Mutating an antibody Fv against a TY-Chap N-terminal domain-containing protein

Target, a TY-Chap N-terminal domain-containing protein from Micrococcales (possibly a single domain of it): MTDPWGATRVELERRLRSLLTGQALVLSEPDSEASASPRGFFARRGRRPVPVRYVQFLRLEDALVVECVSDAYWPSMATEQKAELVAAGWHEPNTLREYPTENLVRSFDLEAAPDAAVAAVRALITLGCDPGSRWTWAEIVD

Starting Fv, with VH and VL each numbered sequentially: VH: QVQLVQSGAELKKPGASVKLSCKASGYTFTIFGASWVKQATGQGLEWIGEIDLLINKIYYNEKFKGRATLTADKSTSTAYMELRSLRSEDSAVYFCARQPRSQHMDIWGTGTTVTVSS VL: DIQMTQSPSSLSASVGDRVTITCKASDHIYNYLAWYQQKPGQAPRLLISGAKILQTGVPSRFSGSGTGKDYTLTISSLQPEDFATYYCQQLFGETLTFGGGTKVEIK

Folding the sequences together gives this model.
């Protein structure tokens, strides 16, 4: 295996191409705080992840918006990890005016789903993630 | 420009219902939630509920569950909050606010005053 | 529901003072906390989200800190326009509860 993230990237690309306007895809580590309530990211009554690493995609009419968890919600993020994400083209929280968020964010043309998948995988690598983790895949369809 | 325009003041009798509107403009309505917040005169803020249009879920403060109904019309970019069986303690200003994925309430409407009196 | 205990309920301070306002959550909220400013007759204004992320256009004299259950809003040098009521809100639980508010008055 020369690309341990290859299967993840291919599956991301496949799912991103099937998203319709208003739909979202979340790829996250398992929720470490789910012991009392073993529900997934969107099934939690609290509506939010605890400190785990994740990427999220939202299909807009003309764009794919990608979010990467920031040091606000994953406080273990090192300064150099954040700097590397910014150098790779991720916008810091609230600096992409059309899409306010506490996360790092990028926007891609709809035709650029492969580029969005690559950007997301590179972000997970920068955060020190393991491709062998039991990744949770959640689709928000309507 | 991003804004939320709320419906005008309401004068109601106890036992009646009121349906307040909140029209969004300047952003894609369906990717942000809409929350409703009560503030009685001289009092603090109290969250009523949120309609999350991305995942089509509605969340209520238990205090208001059963009396409040949140709806939205995606075609007109308008959120609604209906409050039934009004009482004098429901007299308040009711705000709507844009809520990105339940992370914060970044844009607020100017509020609708509801007065409940006999 | 997660309760937010905000203190003090009011304070008086002079222009230039450092002001701190605290909120304590009844359970861990993992930085899902916002701070709002509200002036009389106006809607609240978001100052800080994610416990520490300053909103665009908010002066840098405002800052947020904290972890777990204990969170603080700091105004490093109070200005006349900072006379207002401040609210925290937790956004982790099912009910998005506000603190009781802190009214900041100019001495």
């Amino acid at each position: 295996m020369t690309d341990p993230w290859g299967a993840t990237r291919v599956e991301l690309e496949r799912r991103l191409r099937s998203l319709l306007t208003g739909q979202a895809l979340v790829l996250s580590e398992p929720d470490s705080e789910a012991s009392a309530s073993p529900r997934g990211f969107f099934a939690r009554r609290g509506r939010r992840p605890v400190p785990v690493r994740y990427v999220q995609f939202l299909r807009l009419e003309d764009a794919l918006v990608v979010e990467c968890v920031s040091d606000a919600y994953w406080p273990s993020m090192a300064t150099e990890q954040k700097a590397e994400l910014v150098a790779a083209g991720w916008h810091e929280p609230n600096t992409l005016r059309e899409y306010p968020t506490e996360n790092l964010v990028r926007s891609f043309d709809l035709e650029a789903a492969p580029d969005a998948a690559v950007a997301a995988v590179r972000a997970l690598i920068t955060l020190g993630c393991d491709p062998g983790s039991r990744w949770t895949w959640a689709e928000i369809v309507d | 420009q991003v804004q939320l325009v709320q419906s005008g003041a309401e004068l109601k009798k106890p036992g009646a219902s009121v349906k307040l509107s909140c029209k969004a403009s300047g952003y894609t309505f369906t990717i942000f939630g809409a929350s409703w917040v009560k503030q009685a005169t001289g009092q603090g803020l109290e969250w009523i509920g949120e309609i999350d249009l991305l995942i089509n879920k509605i969340y209520y403060n238990e205090k208001f569950k059963g009396r409040a109904t949140l709806t939205a019309d995606k075609s007109t970019s308008t959120a609604y909050m209906e409050l039934r069986s009004l009482r004098s303690e429901d007299s308040a200003v009711y705000f709507c606010a844009r809520q990105p994925r339940s992370q914060h309430m970044d844009i607020w409407g100017t509020g609708t005053t509801v007065t409940v009196s006999s | 529901d997660i309760q937010m205990t905000q203190s003090p309920s009011s304070l008086s301070a002079s222009v230039g003072d450092r002001v701190t306002i605290t909120c304590k959550a009844s359970d861990h909220i993992y930085n899902y906390l916002a701070w709002y400013q509200q002036k009389p007759g106006q809607a609240p204004r978001l100052l800080i989200s994610g416990a520490k992320i300053l909103q665009t256009g908010v002066p840098s004299r405002f800052s947020g800190s904290g972890t777990g259950k204990d969170y603080t809003l700091t105004i490093s040098s109070l200005q006349p326009e900072d006379f207002a009521t401040y609210y925290c809100q937790q956004l982790f639980g099912e009910t998005l509860t506000f603190g009781g508010g802190t009214k900041v008055e100019i001495k």

All structures here are computer models, and every effect on binding is predicted from them rather than measured.

1. Q: Is VH D106K with VL Y30W an upgrade? A: No, a large predicted downgrade. In the starting design, which is the first template, VH Asp106 grazes target Pro100 and VL Tyr30 rests against target Val50 and Pro51. One mutation reverses a charge and the other enlarges a ring. The candidate cannot be placed reliably on the target, so its new contacts are unknown.

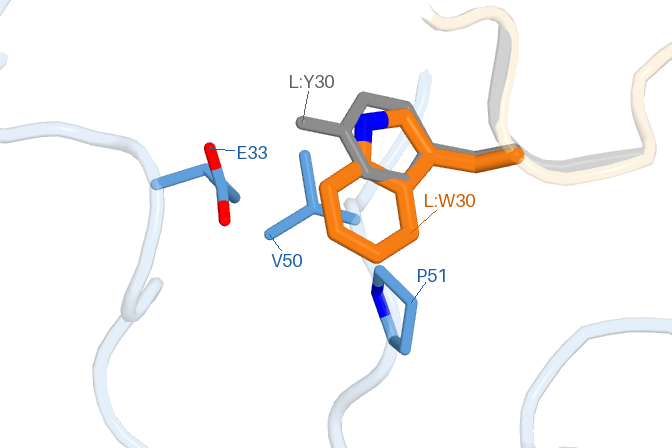
VL Y30W overlaid on the template's pose near target Glu33, Val50 and Pro51, with the old side chain gray, the new one orange and target residues blue. Dashes in these pictures mark polar contacts in a single prediction; only those that persist from model to model count as bonds in the text.

2. Q: True or false: with VL N31Q and G93R, the Fv no longer binds as well as the template. A: True, it is predicted to bind far less well. VL Asn31 hydrogen-bonds to the backbone of target Ala72, while VL Gly93 has no stable contact. No dependable binding arrangement emerges. The longer glutamine may misplace that bond, or arginine may be repelled by the target's arginine-rich loop.

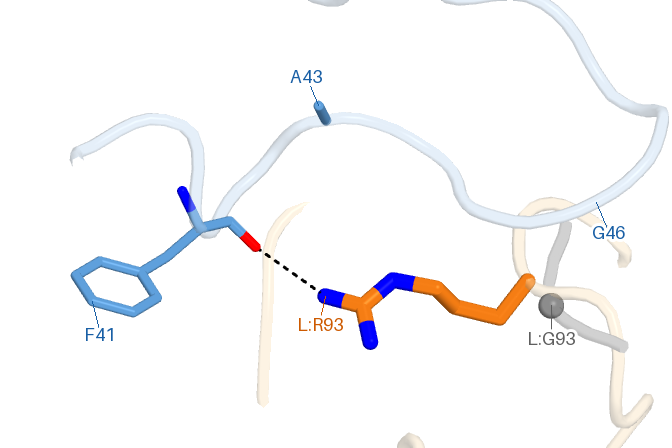
VL G93R with target Phe41, Ala43 and Gly46.

3. Q: Do VL Y32M and S49I make a stronger binder or a weaker one? A: A much weaker one, by prediction. VL Tyr32 lies against target Arg48 and Tyr73 and hydrogen-bonds to the backbone of target Pro49. VL Ser49 hydrogen-bonds to target Glu102. Both replacements lack a hydroxyl, which may be why the candidate finds no convincing fit.

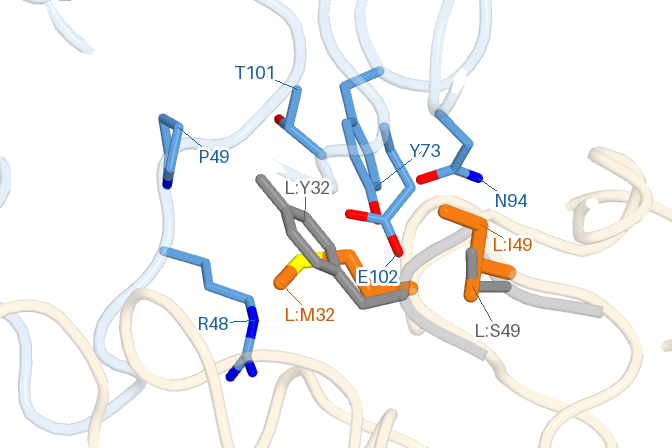
VL Y32M and S49I overlaid on the template's pose, with target Arg48, Pro49, Tyr73 and Glu102.

4. Q: Does the candidate with VH D106F and VL L91E hold the target more tightly? A: Seemingly not; its modelled grip loosens sharply. In the template, VH Asp106 is peripheral and the backbone of VL Leu91 hydrogen-bonds to target Arg48. Glutamate could keep a backbone bond, and the new pose is uncertain, so the contacts leave this loss unexplained.

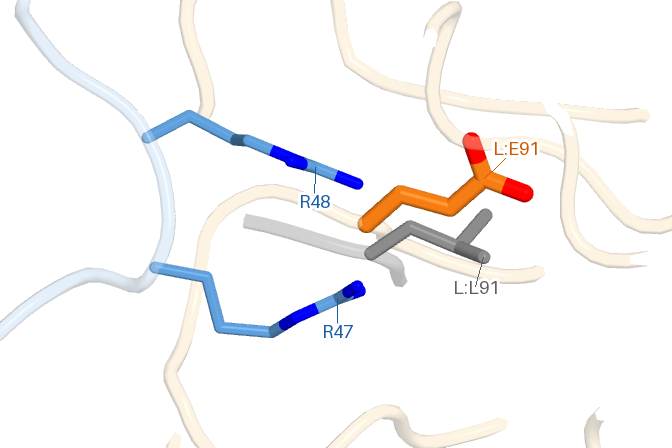
VL L91E with target Arg47 and Arg48.

5. Q: Tighter or looser binding after VH D106Y and VL E94Q? A: Far looser, as computed. VH Asp106 only skims target Pro100, as VL Glu94 does target Arg45 and Gly46, yet the candidate has no trustworthy pose. Removing both acids may reduce attraction to the target's arginines, or VH Asp106 may help shape CDR-H3.

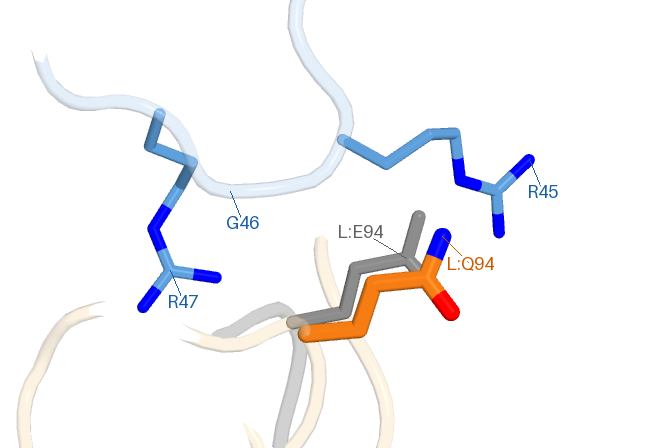
VL E94Q overlaid on the template's pose, with target Arg45, Gly46 and Arg47.

6. Q: Is VH S102E with VL S49Y an upgrade? A: No, a steep predicted downgrade. The backbone of VH Ser102 hydrogen-bonds to target Arg48, and VL Ser49 bonds to target Glu102. The candidate's placement is unresolved, but larger side chains plausibly crowd sites where serine fits.

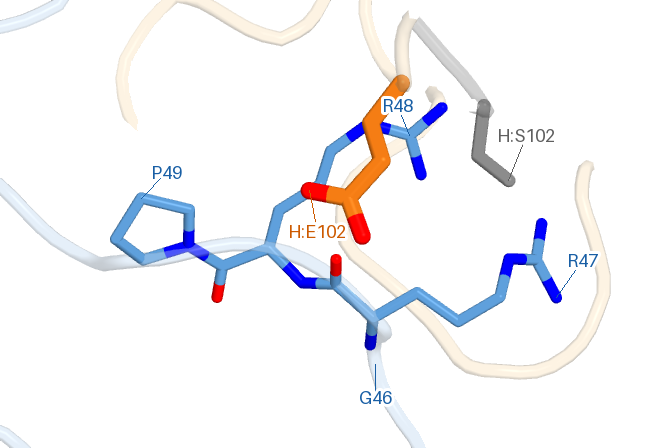
VH S102E overlaid on the template's pose, with target Gly46, Arg47, Arg48 and Pro49.

7. Q: True or false: with VH I55T and VL I53V, the Fv binds less well than the template. A: False; it is predicted to bind better, and becomes the template. VH Ile55 leans on target Phe42 and Ile140, whereas threonine just brushes target Ile140 and Asp142. At VL 53, valine keeps target Pro93 and trades target Ala72 for Glu102. VL Tyr32 and Leu91 gain hydrogen bonds to target Arg48 and Arg47, respectively. The smaller side chains may let VL settle against that loop, though neither can be credited alone.

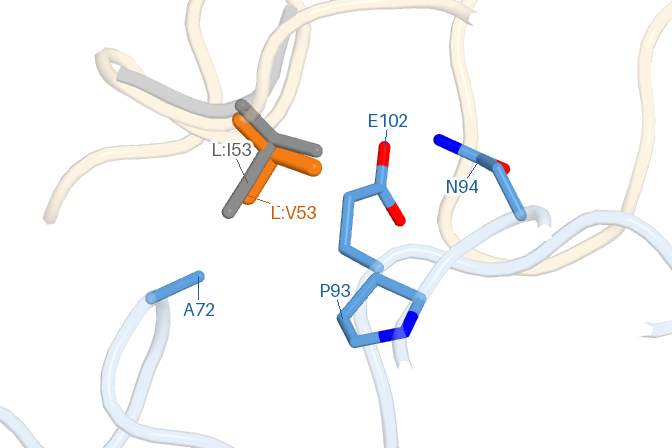
VL I53V with target Ala72, Pro93, Asn94 and Glu102.

8. Q: Which better describes the VH R98E and S102N candidate, a stronger binder or a weaker one? A: A far weaker one in the prediction. VH Arg98 hardly reaches target Pro100, and VH Ser102 now has no lasting contact. Direct contacts therefore do not explain why no reliable pose is found. The charge reversal at the base of CDR-H3 might distort the loop.

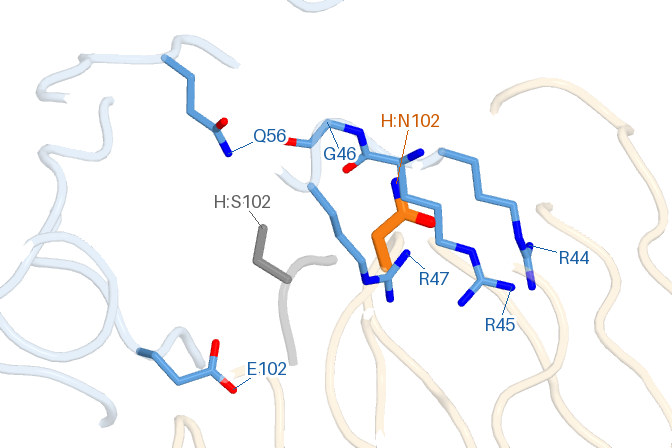
VH S102N overlaid on the template's pose, with target Arg44, Arg45, Arg47 and Glu102.

9. Q: Does the Fv hold on more tightly with VH F32L and Y59H? A: Seemingly not; its predicted grip loosens. VH Phe32 sits against target Pro100, and VH Tyr59 against target Arg44 and Arg45. Neither replacement keeps a stable contact, the pose shifts, and the newly gained VL hydrogen bonds disappear. Broad aromatic faces suit proline and arginine, and the smaller substitutes may fall short of them.

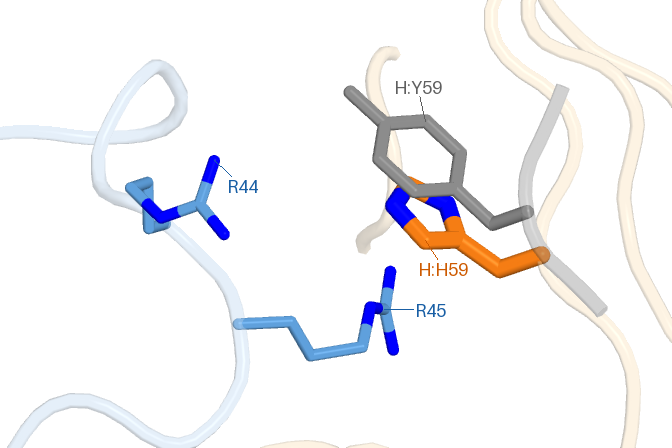
VH Y59H with target Arg44 and Arg45.

10. Q: Tighter or looser after VH S102E and VL L96I? A: Looser, in the model. Glutamate at VH 102 gains only a glancing contact with target Phe41, while VL 96 loses its faint one with target Arg44. The cost may lie elsewhere: VH Tyr59 leaves target Arg44, and VL Tyr32 loses its contact with target Arg47 and its bond to the backbone of target Arg48.

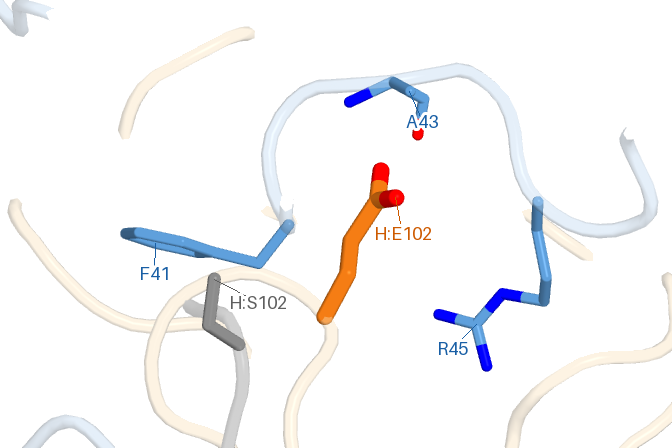
VH S102E, with the template overlaid on the new pose, beside target Phe41, Ala43 and Arg45.

11. Q: Is VH N56D with H104P an upgrade? A: Yes, a predicted upgrade, and both mutations enter the template. VH 56 loses a light touch on target Asp142, and proline at VH 104 gives up histidine's hydrogen bond to target Glu102. The pose shifts, so that VH Thr28 hydrogen-bonds to target Glu98 and VH Ile31 presses against it. This new CDR-H1 foothold may outweigh the contacts lost at target Arg45, Leu60 and Pro100.

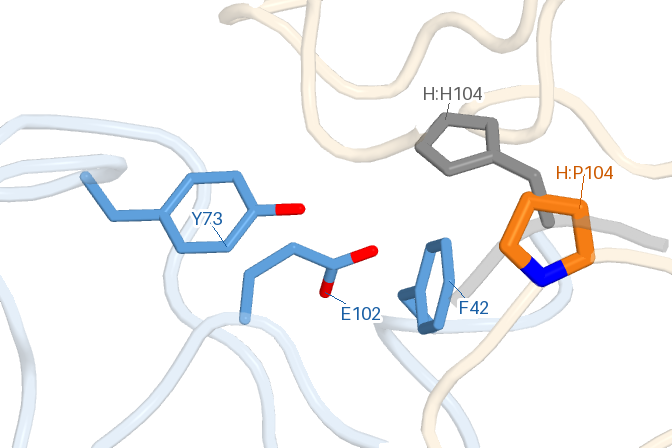
VH H104P with target Phe42, Tyr73 and Glu102.

12. Q: True or false: with VH P100T and VL Q55H, the Fv no longer matches the template's binding. A: False; computed binding improves, making this the template. The mutated sites keep their partners, with VH 100 against target Pro100 and VL 55 just reaching target Asn94. The pose moves, however. VH Phe32 regains target Pro100, VH Tyr59 regains target Arg45, and VH Ser102 hydrogen-bonds to target Glu102, while losses include the salt bridge from VH Asp52 to target Arg45. Replacing a rigid proline may let CDR-H3 adjust, but that mutation is not tested alone.

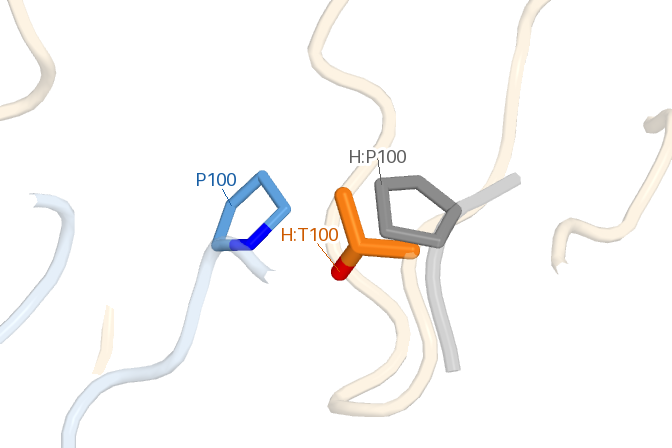
VH P100T with target Pro100.

13. Q: Do VH R101M and VL L91W give a stronger binder or a weaker one? A: A much weaker one is expected. VH Arg101 spans target Leu58 and Tyr99, but methionine keeps only the tyrosine. Tryptophan at VL 91 loses the backbone hydrogen bond to target Arg48 and merely skims target Arg48, Tyr73 and Glu102. Its bulk may push CDR-L3 out of position.

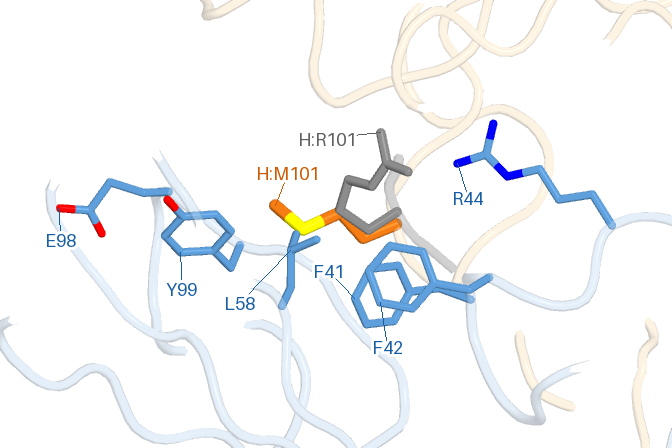
VH R101M with target Phe42, Leu58, Glu98 and Tyr99.

14. Q: Does the VH K57Y and R101I candidate grip the target more tightly? A: Seemingly not; its modelled hold slackens. VH Lys57 hydrogen-bonds to the backbone of target Asp142, an acidic spot that should suit lysine, while tyrosine finds no steady partner. Isoleucine at VH 101, like methionine, keeps target Tyr99 but loses target Leu58, suggesting that arginine's reach matters. The pose also shifts, breaking VH Thr28's bonds to target Glu98.

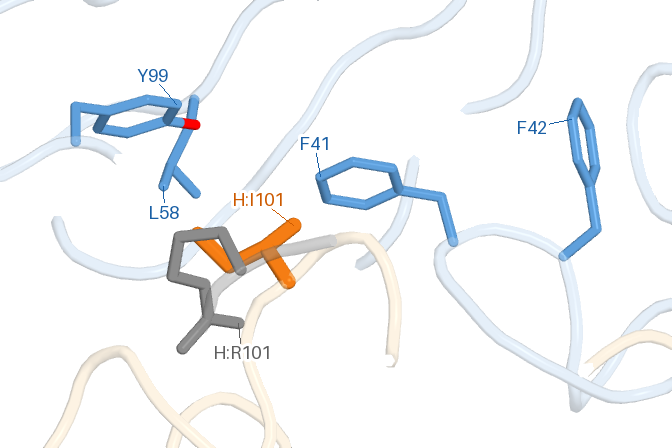
VH R101I with target Phe41, Phe42, Leu58 and Tyr99.

15. Q: Tighter or looser after VH Y59R and S102D? A: Much looser, by prediction. VH Tyr59 lies along target Arg45, and VH Ser102 hydrogen-bonds to target Glu102. The new complex is too uncertain to read, but each mutation would put like charges together, so repulsion is a plausible cause.

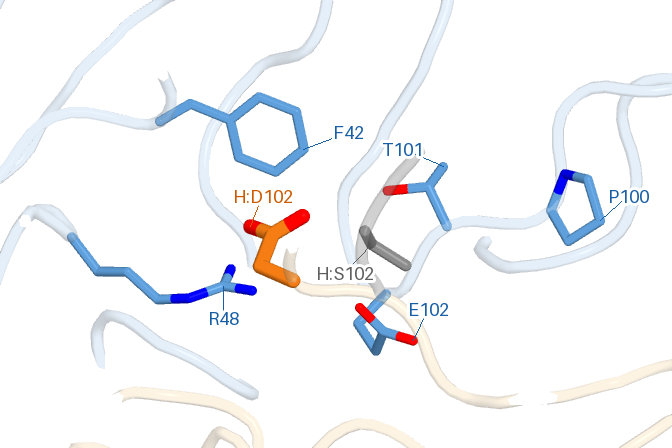
VH S102D overlaid on the template's pose, with target Phe42, Arg48 and Glu102.

16. Q: Is VH Y59I with Q103Y an upgrade? A: No, a major computed downgrade. Isoleucine at VH 59 loses target Arg45. VH Gln103 hydrogen-bonds to that arginine and touches target Arg48, whereas tyrosine bonds to target Asn94 and lies across target Pro100, Thr101 and Glu102. The pose shifts, and VH contacts with target Leu58 and Glu98 are lost. The new contacts apparently cannot repay these losses.

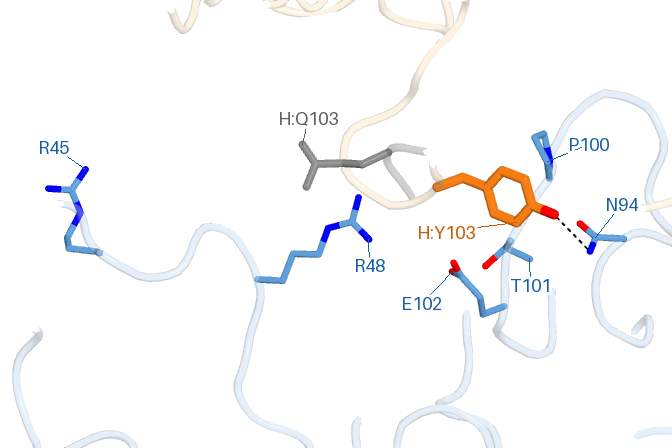
VH Q103Y with target Arg45, Arg48, Asn94, Pro100, Thr101 and Glu102.

17. Q: True or false: with VH P104Y and VL V53T, the Fv binds less well than the template. A: True, predicted binding weakens. VH Pro104 scarcely meets target Glu102, while tyrosine rests against it and hydrogen-bonds to target Asn94 and the backbone of target Thr101. Threonine at VL 53 keeps valine's contact with target Glu102. However, VH Thr28 and Ile31 let go of target Glu98, which may outweigh the local gains.

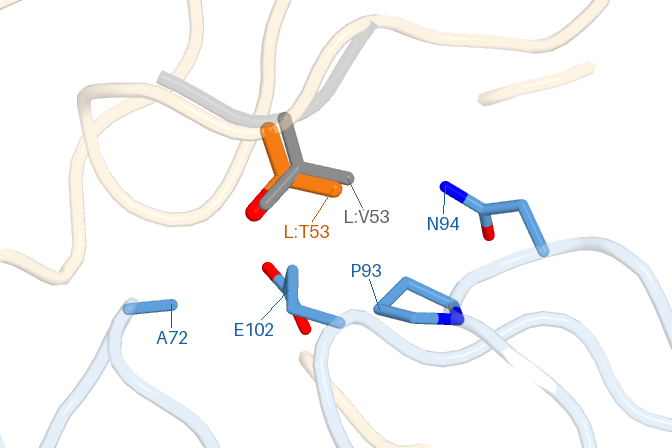
VL V53T with target Ala72, Pro93, Asn94 and Glu102.

The best design overall is candidate 12, predicted to bind far better than the start. It carries VH I55T, N56D, P100T and H104P, with VL I53V and Q55H.

Final Fv: VH: QVQLVQSGAELKKPGASVKLSCKASGYTFTIFGASWVKQATGQGLEWIGEIDLLTDKIYYNEKFKGRATLTADKSTSTAYMELRSLRSEDSAVYFCARQTRSQPMDIWGTGTTVTVSS VL: DIQMTQSPSSLSASVGDRVTITCKASDHIYNYLAWYQQKPGQAPRLLISGAKVLHTGVPSRFSGSGTGKDYTLTISSLQPEDFATYYCQQLFGETLTFGGGTKVEIK

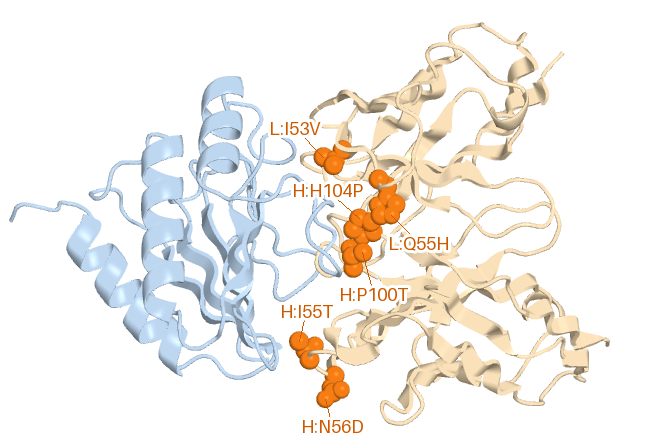
The final complex, with the target pale blue, the Fv pale orange and side chains that differ from the start as orange spheres.

The predictions favor a binder that holds two target loops together. Along target Arg45 to Pro51, they favor aromatic rings at VH 59, VL 30 and VL 32, a hydrogen-bonding glutamine at VH 103, and leucine at VL 91 with its backbone bond intact. Along target Glu98 to Glu102, they favor small hydroxyl-bearing residues at VH 28, VH 102 and VL 49 for the acids, and phenylalanine at VH 32 for the proline. Long basic side chains complete the modelled interface: VH Arg101 at target Leu58 and Tyr99, VH Lys57 at target Asp142, and VL Lys52 at target Asp71.

Predicted gains accompany modest side chains at VH 55, 100 and 104 and VL 53, with new contacts arising mostly elsewhere. The predictions disfavor replacing VH Tyr59, Arg101, Ser102 or Asp106, enlarging VL Ser49, pairing like charges, and adding bulky rings that win local contacts at the expense of target Glu98. Because every mutation comes with a partner, these single-position preferences remain inferences.